# Designing a nanobody against the toxin YoeB

The target is YoeB, a toxin from Enterobacterales; the sequence shown may represent one domain. The site considered here is a set of strands bordered by loops and a stretch of helix. Structures and outcomes alike are computed, so every binding effect is a prediction.

Target sequence: MPFSFDDAAARQNWEKGKSLSVPPAGMRKYHDWRRYVLGGRTPADAARLTGDMNYEQLRGNGNLYSVRLTQQHRVLFSVEGMTVKVLEIGGHY

Starting nanobody: QVQLQESGGGLVQAGGSLRLSCAASGNISDTNARGWYRQAPGKEREFVAAIAKDFIKSYADSVKGRFTISRDNAKNTVYLQMNSLKPEDTAVYYCASFDSDYWGQGTQVTVSS

Co-folded model of the target and the binder:
Amino acid sequence: MPFSFDDAAARQNWEKGKSLSVPPAGMRKYHDWRRYVLGGRTPADAARLTGDMNYEQLRGNGNLYSVRLTQQHRVLFSVEGMTVKVLEIGGHY
Amino acid sequence: QVQLQESGGGLVQAGGSLRLSCAASGNISDTNARGWYRQAPGKEREFVAAIAKDFIKSYADSVKGRFTISRDNAKNTVYLQMNSLKPEDTAVYYCASFDSDYWGQGTQVTVSS
């Protein structure tokens, strides 16, 4: 079963400047990763195929995850059923 | 670096409500996402709820519809409103920042039948 994305709110916030600014190379990684997931890969496999994204499950047994866009920026997301729900694009490390 | 201070735990009867608070201080980034985890005796720590800087929220299935996470960025505080509490919600509740290794010390929530 392919995953779907629920990222409209997070993308809107990023586009309006409410999140940390992500350099163009980081946003290319986000779009590549998103494209792989929509193409049928799991979020973890998509991160491996995009490369250098350090996919991780956060803080133990939960549904929260992150992938890195740059050394200082990440995507925070949850996996709810077969939906990747993006909580934040461009969070700071 | 970052200090997280929880409050609001206690003893409550089933069906009751509690509100937990997590105040952040120290060298805080305005953009950090925060959340709540809990650990019952003999069980693994589990995710409860998270809230992003921009107020996007996520909940564990076991608490959806009963718990509400919110934040007041002016006070650097995240809240967990817990309604319709059940004995299985009994646990130590920890506040966490997702950009740091710091946890709060935890606050005990005990729900009696």

Numbering runs sequentially along each chain rather than following an antibody scheme. Each round makes replacements in the incumbent, the best nanobody so far, mainly probing its three binding loops, CDR1 to CDR3. The residues they contact belong to the target.

## The three binding loops

Round 1 changes isoleucine 56 to valine in CDR2, with serine 97 to alanine and phenylalanine 98 to tyrosine in CDR3. The starting nanobody has no reliable placement on the target, so these residues have no assignable partners. The variant ranks lower, and its placement is also uncertain.

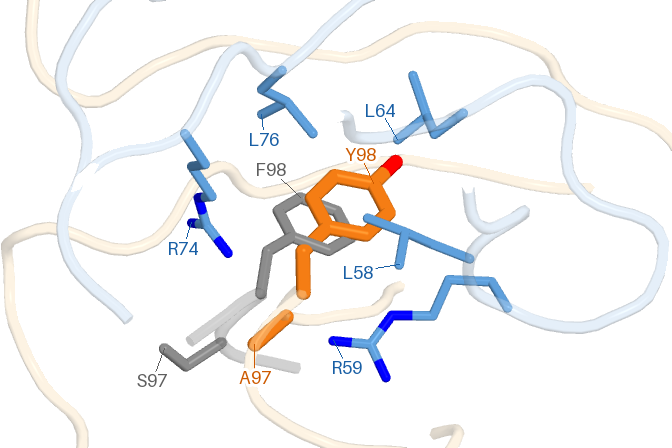
Phenylalanine 98 to tyrosine and serine 97 to alanine near target Leu58, Arg59 and Leu64, with old side chains gray, new ones orange and target residues blue. The close-ups each come from a single predicted structure, whose polar contacts are dashed; a bond that most other predictions lack is treated as absent in the text.

Round 2 tries isoleucine 56 to leucine and aspartate 99 to leucine, again without known contacts. The pair is predicted to be tolerated, ranking about level. Trading a charge for a hydrocarbon does not settle the pose here, and the starting design stays.

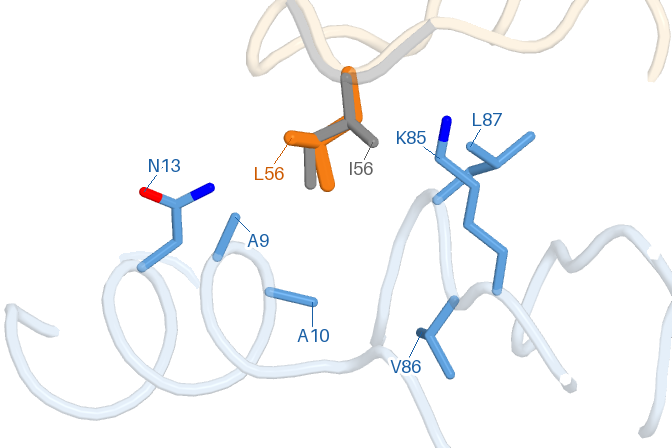
Isoleucine 56 to leucine near target Ala9, Lys85 and Leu87.

Round 3 combines isoleucine 56 to leucine with alanine 33 to glutamine in CDR1. This ranks lower. The longer, polar glutamine may be responsible, since the leucine was tolerated in round 2, but no dependable pose supports that inference.

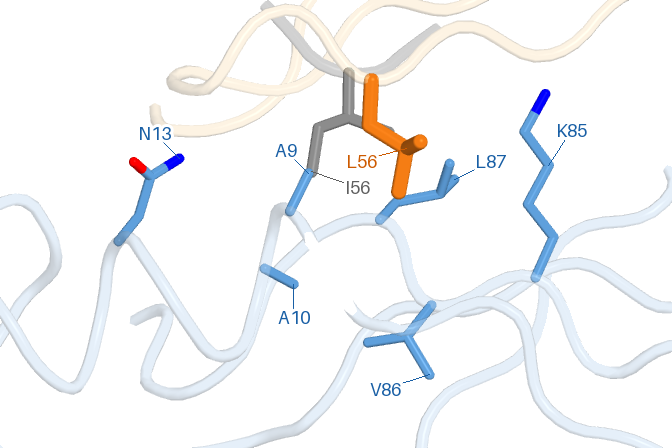
Isoleucine 56 to leucine beside target Ala10, Asn13 and Leu87.

Round 4 alters every loop: asparagine 32 to serine, isoleucine 56 to methionine and aspartate 101 to asparagine. The prediction is damaging, with no settled interface to explain it.

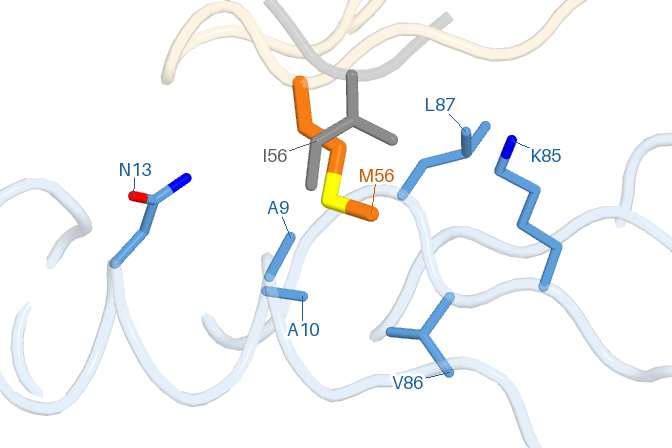
Isoleucine 56 to methionine near target Ala9, Val86 and Leu87.

Round 5 introduces asparagine 32 to arginine, lysine 53 to leucine and serine 100 to asparagine. Shifting a positive charge from CDR2 to CDR1 in this combination ranks lower, and the pose remains unresolved.

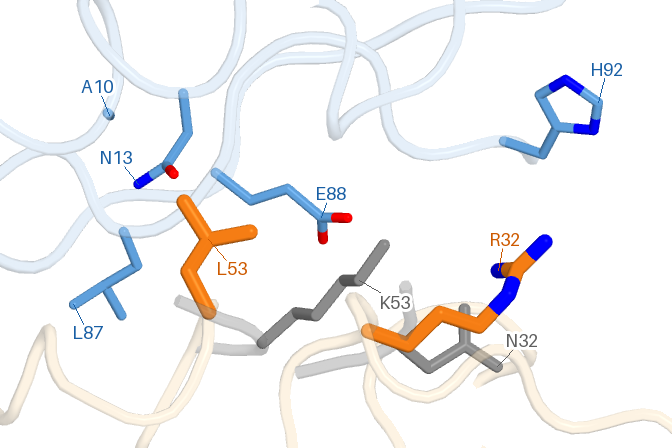
Lysine 53 to leucine and asparagine 32 to arginine near target Asn13, Glu88 and His92, with the old binder laid onto the new pose.

Round 6 changes threonine 31 to arginine, lysine 57 to threonine and aspartate 99 to leucine, still in the starting design. The set is predicted to be advantageous and becomes the incumbent. A defined interface appears: Arg31 grazes target Leu20 and Glu88, the Thr57 backbone hydrogen-bonds to Lys85, and Leu99 rests against Leu58 and Tyr93. Removing a positive charge near target Lys85 may help, although no replacement is isolated.

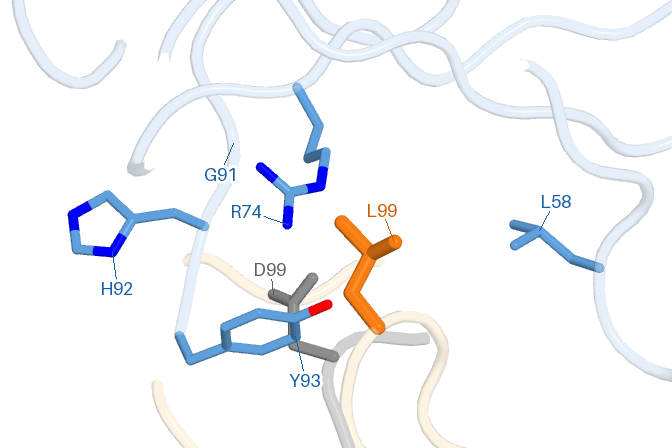
Aspartate 99 to leucine near target Leu58, Arg74 and Tyr93.

## The strand surface and neighboring loops

Round 7 makes asparagine 32 to leucine, alanine 52 to proline and threonine 57 to arginine. In the incumbent, these positions respectively brush target His92, contact Leu87 and bond through the backbone to Lys85. The variant ranks far lower and loses its defined placement. Proline may distort CDR2, while arginine could be repelled by Lys85.

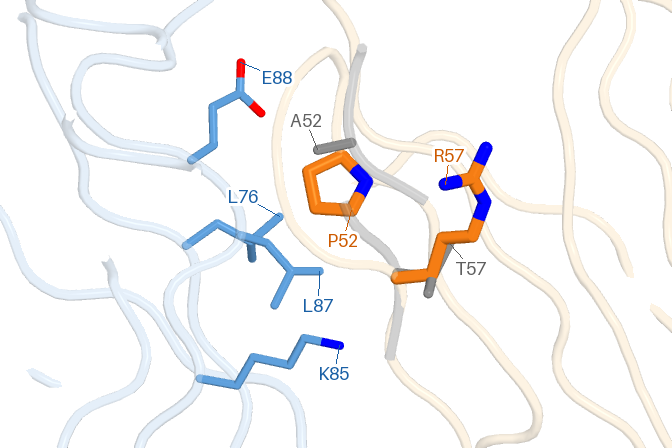
Alanine 52 to proline and threonine 57 to arginine near target Lys85 and Leu87, with the variant laid onto the earlier pose.

Round 8 rebuilds CDR3 through phenylalanine 98 to isoleucine, leucine 99 to serine and serine 100 to arginine. Phe98 lies against target Arg59 and Leu64, Leu99 against Leu58 and Tyr93, and the Ser100 backbone bonds to Arg59. The result ranks higher and is carried forward. Ile98 keeps the Leu64 contact, while Ser99 and Arg100 only skim Tyr93. These reduced contacts do not explain the gain, but framework Phe47 now meets target Gly62, suggesting a better seating of the nanobody.

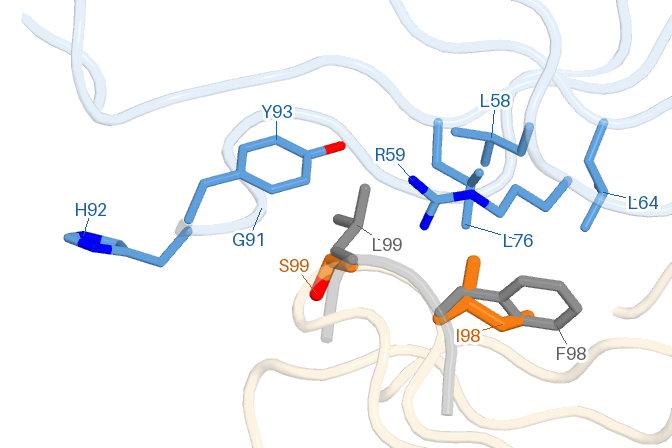
Phenylalanine 98 to isoleucine and leucine 99 to serine near target Leu58, Leu64 and Tyr93.

Round 9 changes alanine 50 to isoleucine, threonine 57 to arginine and serine 58 to valine. Ala50 touches target Leu64, and Thr57 holds its backbone bond to Lys85. Ser58 hydrogen-bonds to Ser78 and Glu80 and contacts Leu87. The set is predicted to be severely damaging, leaving no reliable pose. Crowding at position 50 is plausible, as is charge repulsion from Arg57, which also featured in round 7.

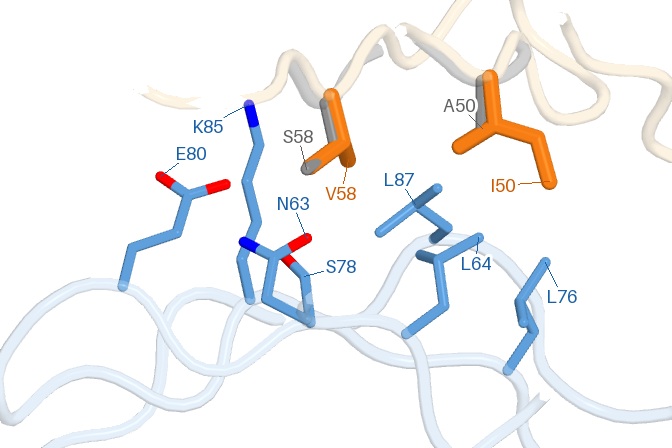
Serine 58 to valine and alanine 50 to isoleucine near target Leu64, Ser78 and Glu80, with the variant laid onto the earlier pose.

Round 10 tests alanine 33 to leucine, alanine 50 to lysine, isoleucine 56 to phenylalanine and isoleucine 98 to valine. Ala33 lightly meets target Leu76 and Glu88, Ala50 and Ile98 both contact Leu64, and Ile56 sits against Ala9, Ala10 and Leu87. The ranking falls sharply, and the pose becomes uncertain. Three side chains grow together, perhaps overfilling the interface, and the lysine brings charge toward a hydrophobic partner.

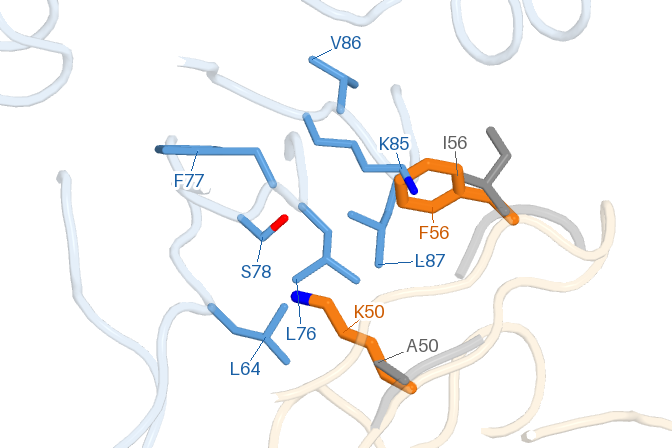
Isoleucine 56 to phenylalanine and alanine 50 to lysine near target Leu64, Lys85 and Leu87, with the variant laid onto the earlier pose.

Round 11 retries alanine 33 to leucine alongside threonine 57 to valine, isoleucine 98 to leucine and arginine 100 to glycine. The first three have the contacts just described, and Arg100 brushes target Tyr93. This variant ranks lower. Leu33 nestles against Leu76 and Leu87, Val57 retains the backbone bond, Leu98 retains Leu64, and Gly100 has no consistent partner. Extra hydrophobic contact is evidently insufficient; glycine may loosen CDR3, but the cause is unclear.

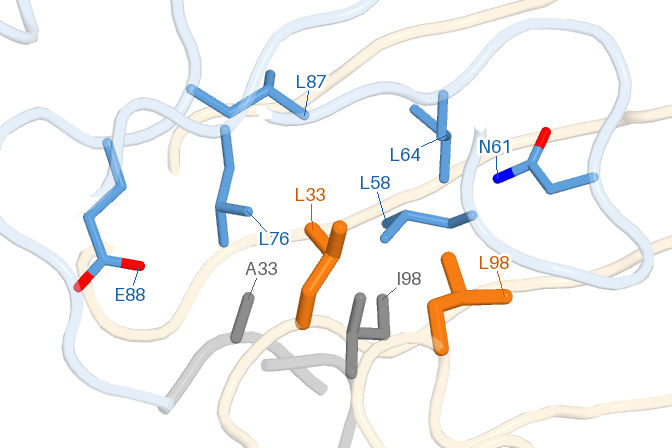
Isoleucine 98 to leucine and alanine 33 to leucine near target Leu64, Leu76 and Leu87.

Round 12 pairs serine 58 to valine with serine 99 to leucine. Ser58 bonds to target Ser78 and Glu80 and touches Leu87, whereas Ser99 merely grazes Tyr93. The pair is predicted to be advantageous and forms the new incumbent.

Val58 lies against target Ser78 and Leu87, and Leu99 now meets Arg74, Leu76, Glu88 and Gly91, different partners from those in round 6. Nanobody Asn32 and the Ala33 backbone gain hydrogen bonds to Glu88, and Phe47 gains a backbone-to-backbone bond with Gly60. Burial of nonpolar surface and these new bonds probably outweigh the losses: the Ser58 bonds, the Ile56 contact with target Ala10, and a salt bridge from nanobody Lys64 to target Glu80. Val58 therefore seems unlikely to have caused the decline in round 9 by itself.

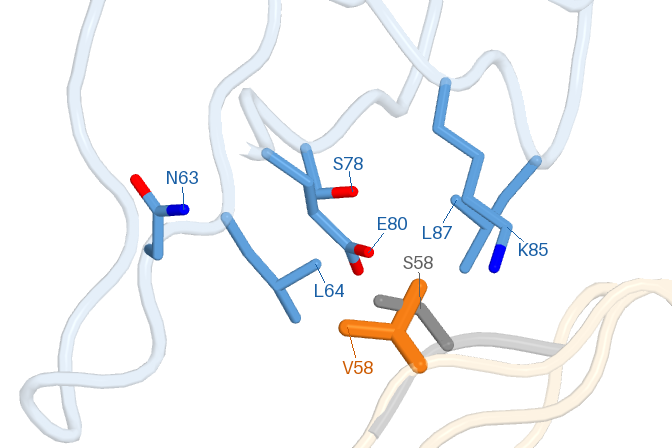
Serine 58 to valine near target Ser78, Glu80 and Leu87.

Round 13 installs four aromatics: asparagine 32 to tyrosine, alanine 52 to phenylalanine, leucine 99 to phenylalanine and arginine 100 to tyrosine. Asn32 bonds to target Glu88, Ala52 contacts Leu87, Leu99 occupies its patch around Leu76, and Arg100 skims His92. The predicted effect is very damaging, and no dependable pose remains. Rigid rings may not fit where smaller or more flexible residues did.

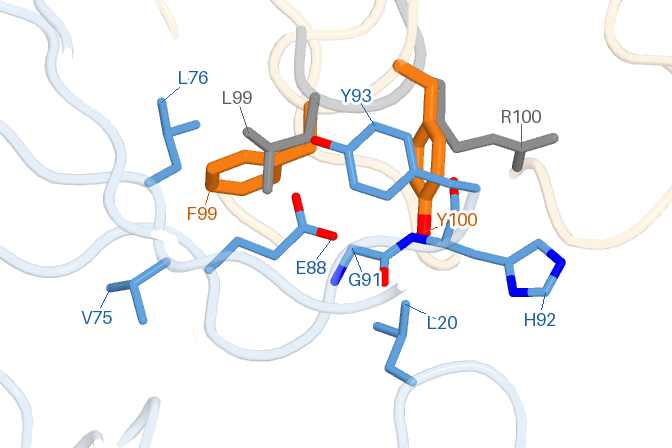
Leucine 99 to phenylalanine and arginine 100 to tyrosine near target Leu76, Glu88 and His92, with the variant laid onto the earlier pose.

## Where CDR2 meets helix and strand

Round 14 changes alanine 52 to serine, lysine 53 to tyrosine, isoleucine 56 to leucine and aspartate 101 to glycine. The first three contact target Leu87, Asn13 and Lys85, respectively, and Asp101 forms a salt bridge with Arg59. The variant ranks far higher and takes over as incumbent.

Ser52 keeps the Leu87 contact, Tyr53 only brushes Asn13, and Leu56 spans target Asp6, Lys85 and Leu87. Arg100 settles against Gly91, although the salt bridge and the Asn32 bond to Glu88 disappear. Leucine's different branching may suit this pose, but it brought no gain in rounds 2 and 3, and here it shares credit with three other replacements.

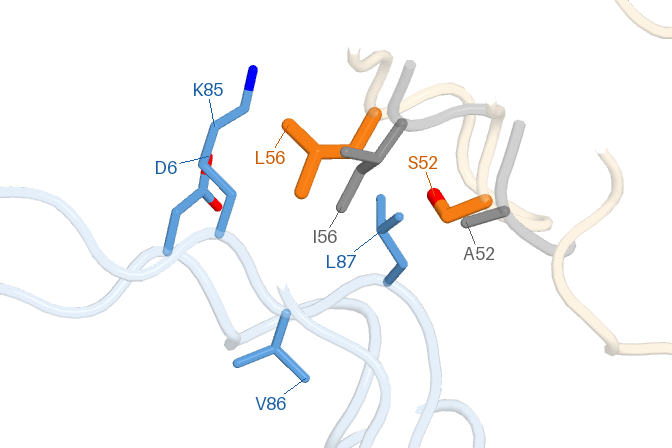
Isoleucine 56 to leucine and alanine 52 to serine near target Asp6, Lys85 and Leu87.

Round 15 makes aspartate 54 to glutamate and isoleucine 98 to threonine. Asp54 touches target Ala9 and hydrogen-bonds to Asn13, while Ile98 now rests on Leu76. Modest as they look, the replacements rank far lower. The pose shifts, with Glu54 against Asn13 and Lys18, and Thr98 against Leu64. Nanobody Asn32 gains a bond to the His92 backbone, and Leu56 trades Asp6 for Ala9 and Ala10, but the Arg31 bond to Asn13 and the Ala33 bond to Glu88 are lost. Either the longer acid or the more polar residue at 98 could disturb the alignment.

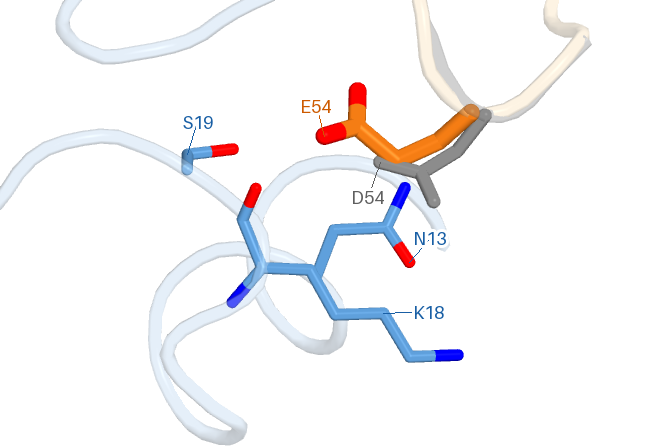
Aspartate 54 to glutamate near target Asn13, Lys18 and Ser19, with the old binder laid onto the new pose.

Round 16 applies alanine 50 to leucine, tyrosine 53 to threonine, leucine 56 to tyrosine and arginine 100 to asparagine. Ala50 and Tyr53 lightly touch target Leu87 and Asn13, respectively; Leu56 spans Asp6, Lys85 and Leu87; and Arg100 contacts Gly91. The combination is predicted to be strongly damaging. Leu50 presses on Leu87, Tyr56 keeps Lys85 and Leu87 but leaves Asp6, and Thr53 and Asn100 make only glancing contacts. Asn32 regains its bond to Glu88, yet Arg31 and Asp54 lose theirs to Asn13, and Thr57 loses its bond to Lys85. Added bulk may push CDR2 out of position.

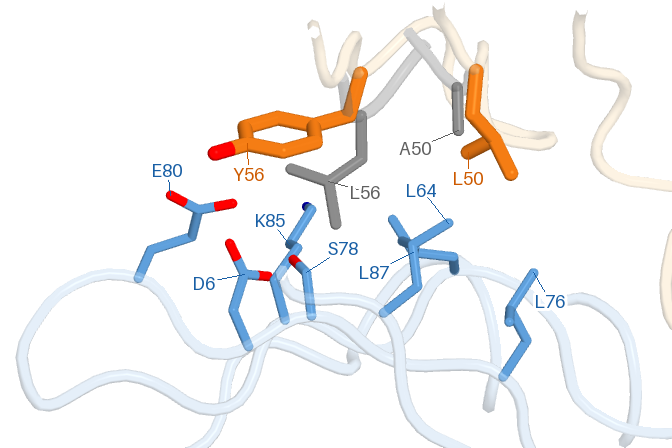
Leucine 56 to tyrosine and alanine 50 to leucine near target Asp6, Lys85 and Leu87.

## What the target favors

The best design comes from round 14 and accumulates the changes of rounds 6, 8, 12 and 14. It ranks far higher than the start, with a confidently predicted interface.

Final nanobody: QVQLQESGGGLVQAGGSLRLSCAASGNISDRNARGWYRQAPGKEREFVAAISYDFLTVYADSVKGRFTISRDNAKNTVYLQMNSLKPEDTAVYYCASILRGYWGQGTQVTVSS

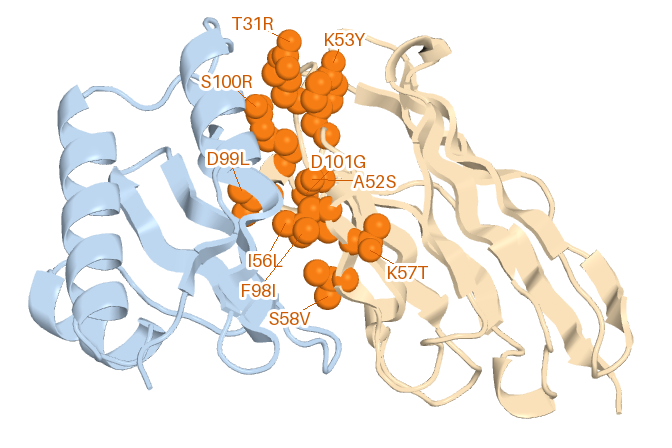
The final complex, with the target pale blue, the nanobody pale orange and side chains that differ from the start as orange spheres.

The predictions favor medium-sized aliphatic side chains over the target's strands: Leu56 and Val58 around Leu87, and Ile98 and Leu99 around Leu76. Small Ser52 also fits against Leu87, and Arg100 rests on Gly91. Polar Arg31 and the short acid Asp54 hydrogen-bond to Asn13 on the helix. Backbone bonds run from nanobody Ala33 to Glu88, Thr57 to Lys85 and Phe47 to Gly60, with Phe47 also covering target Gly62 and Leu64.

Because the replacements came in groups, the warnings describe patterns rather than isolated effects. The predictions favor keeping nanobody positions 33, 50 and 52 small, and avoiding arginine at 57, aromatic rings at 56 and 99, and the combination of a longer acid at 54 with a polar residue at 98.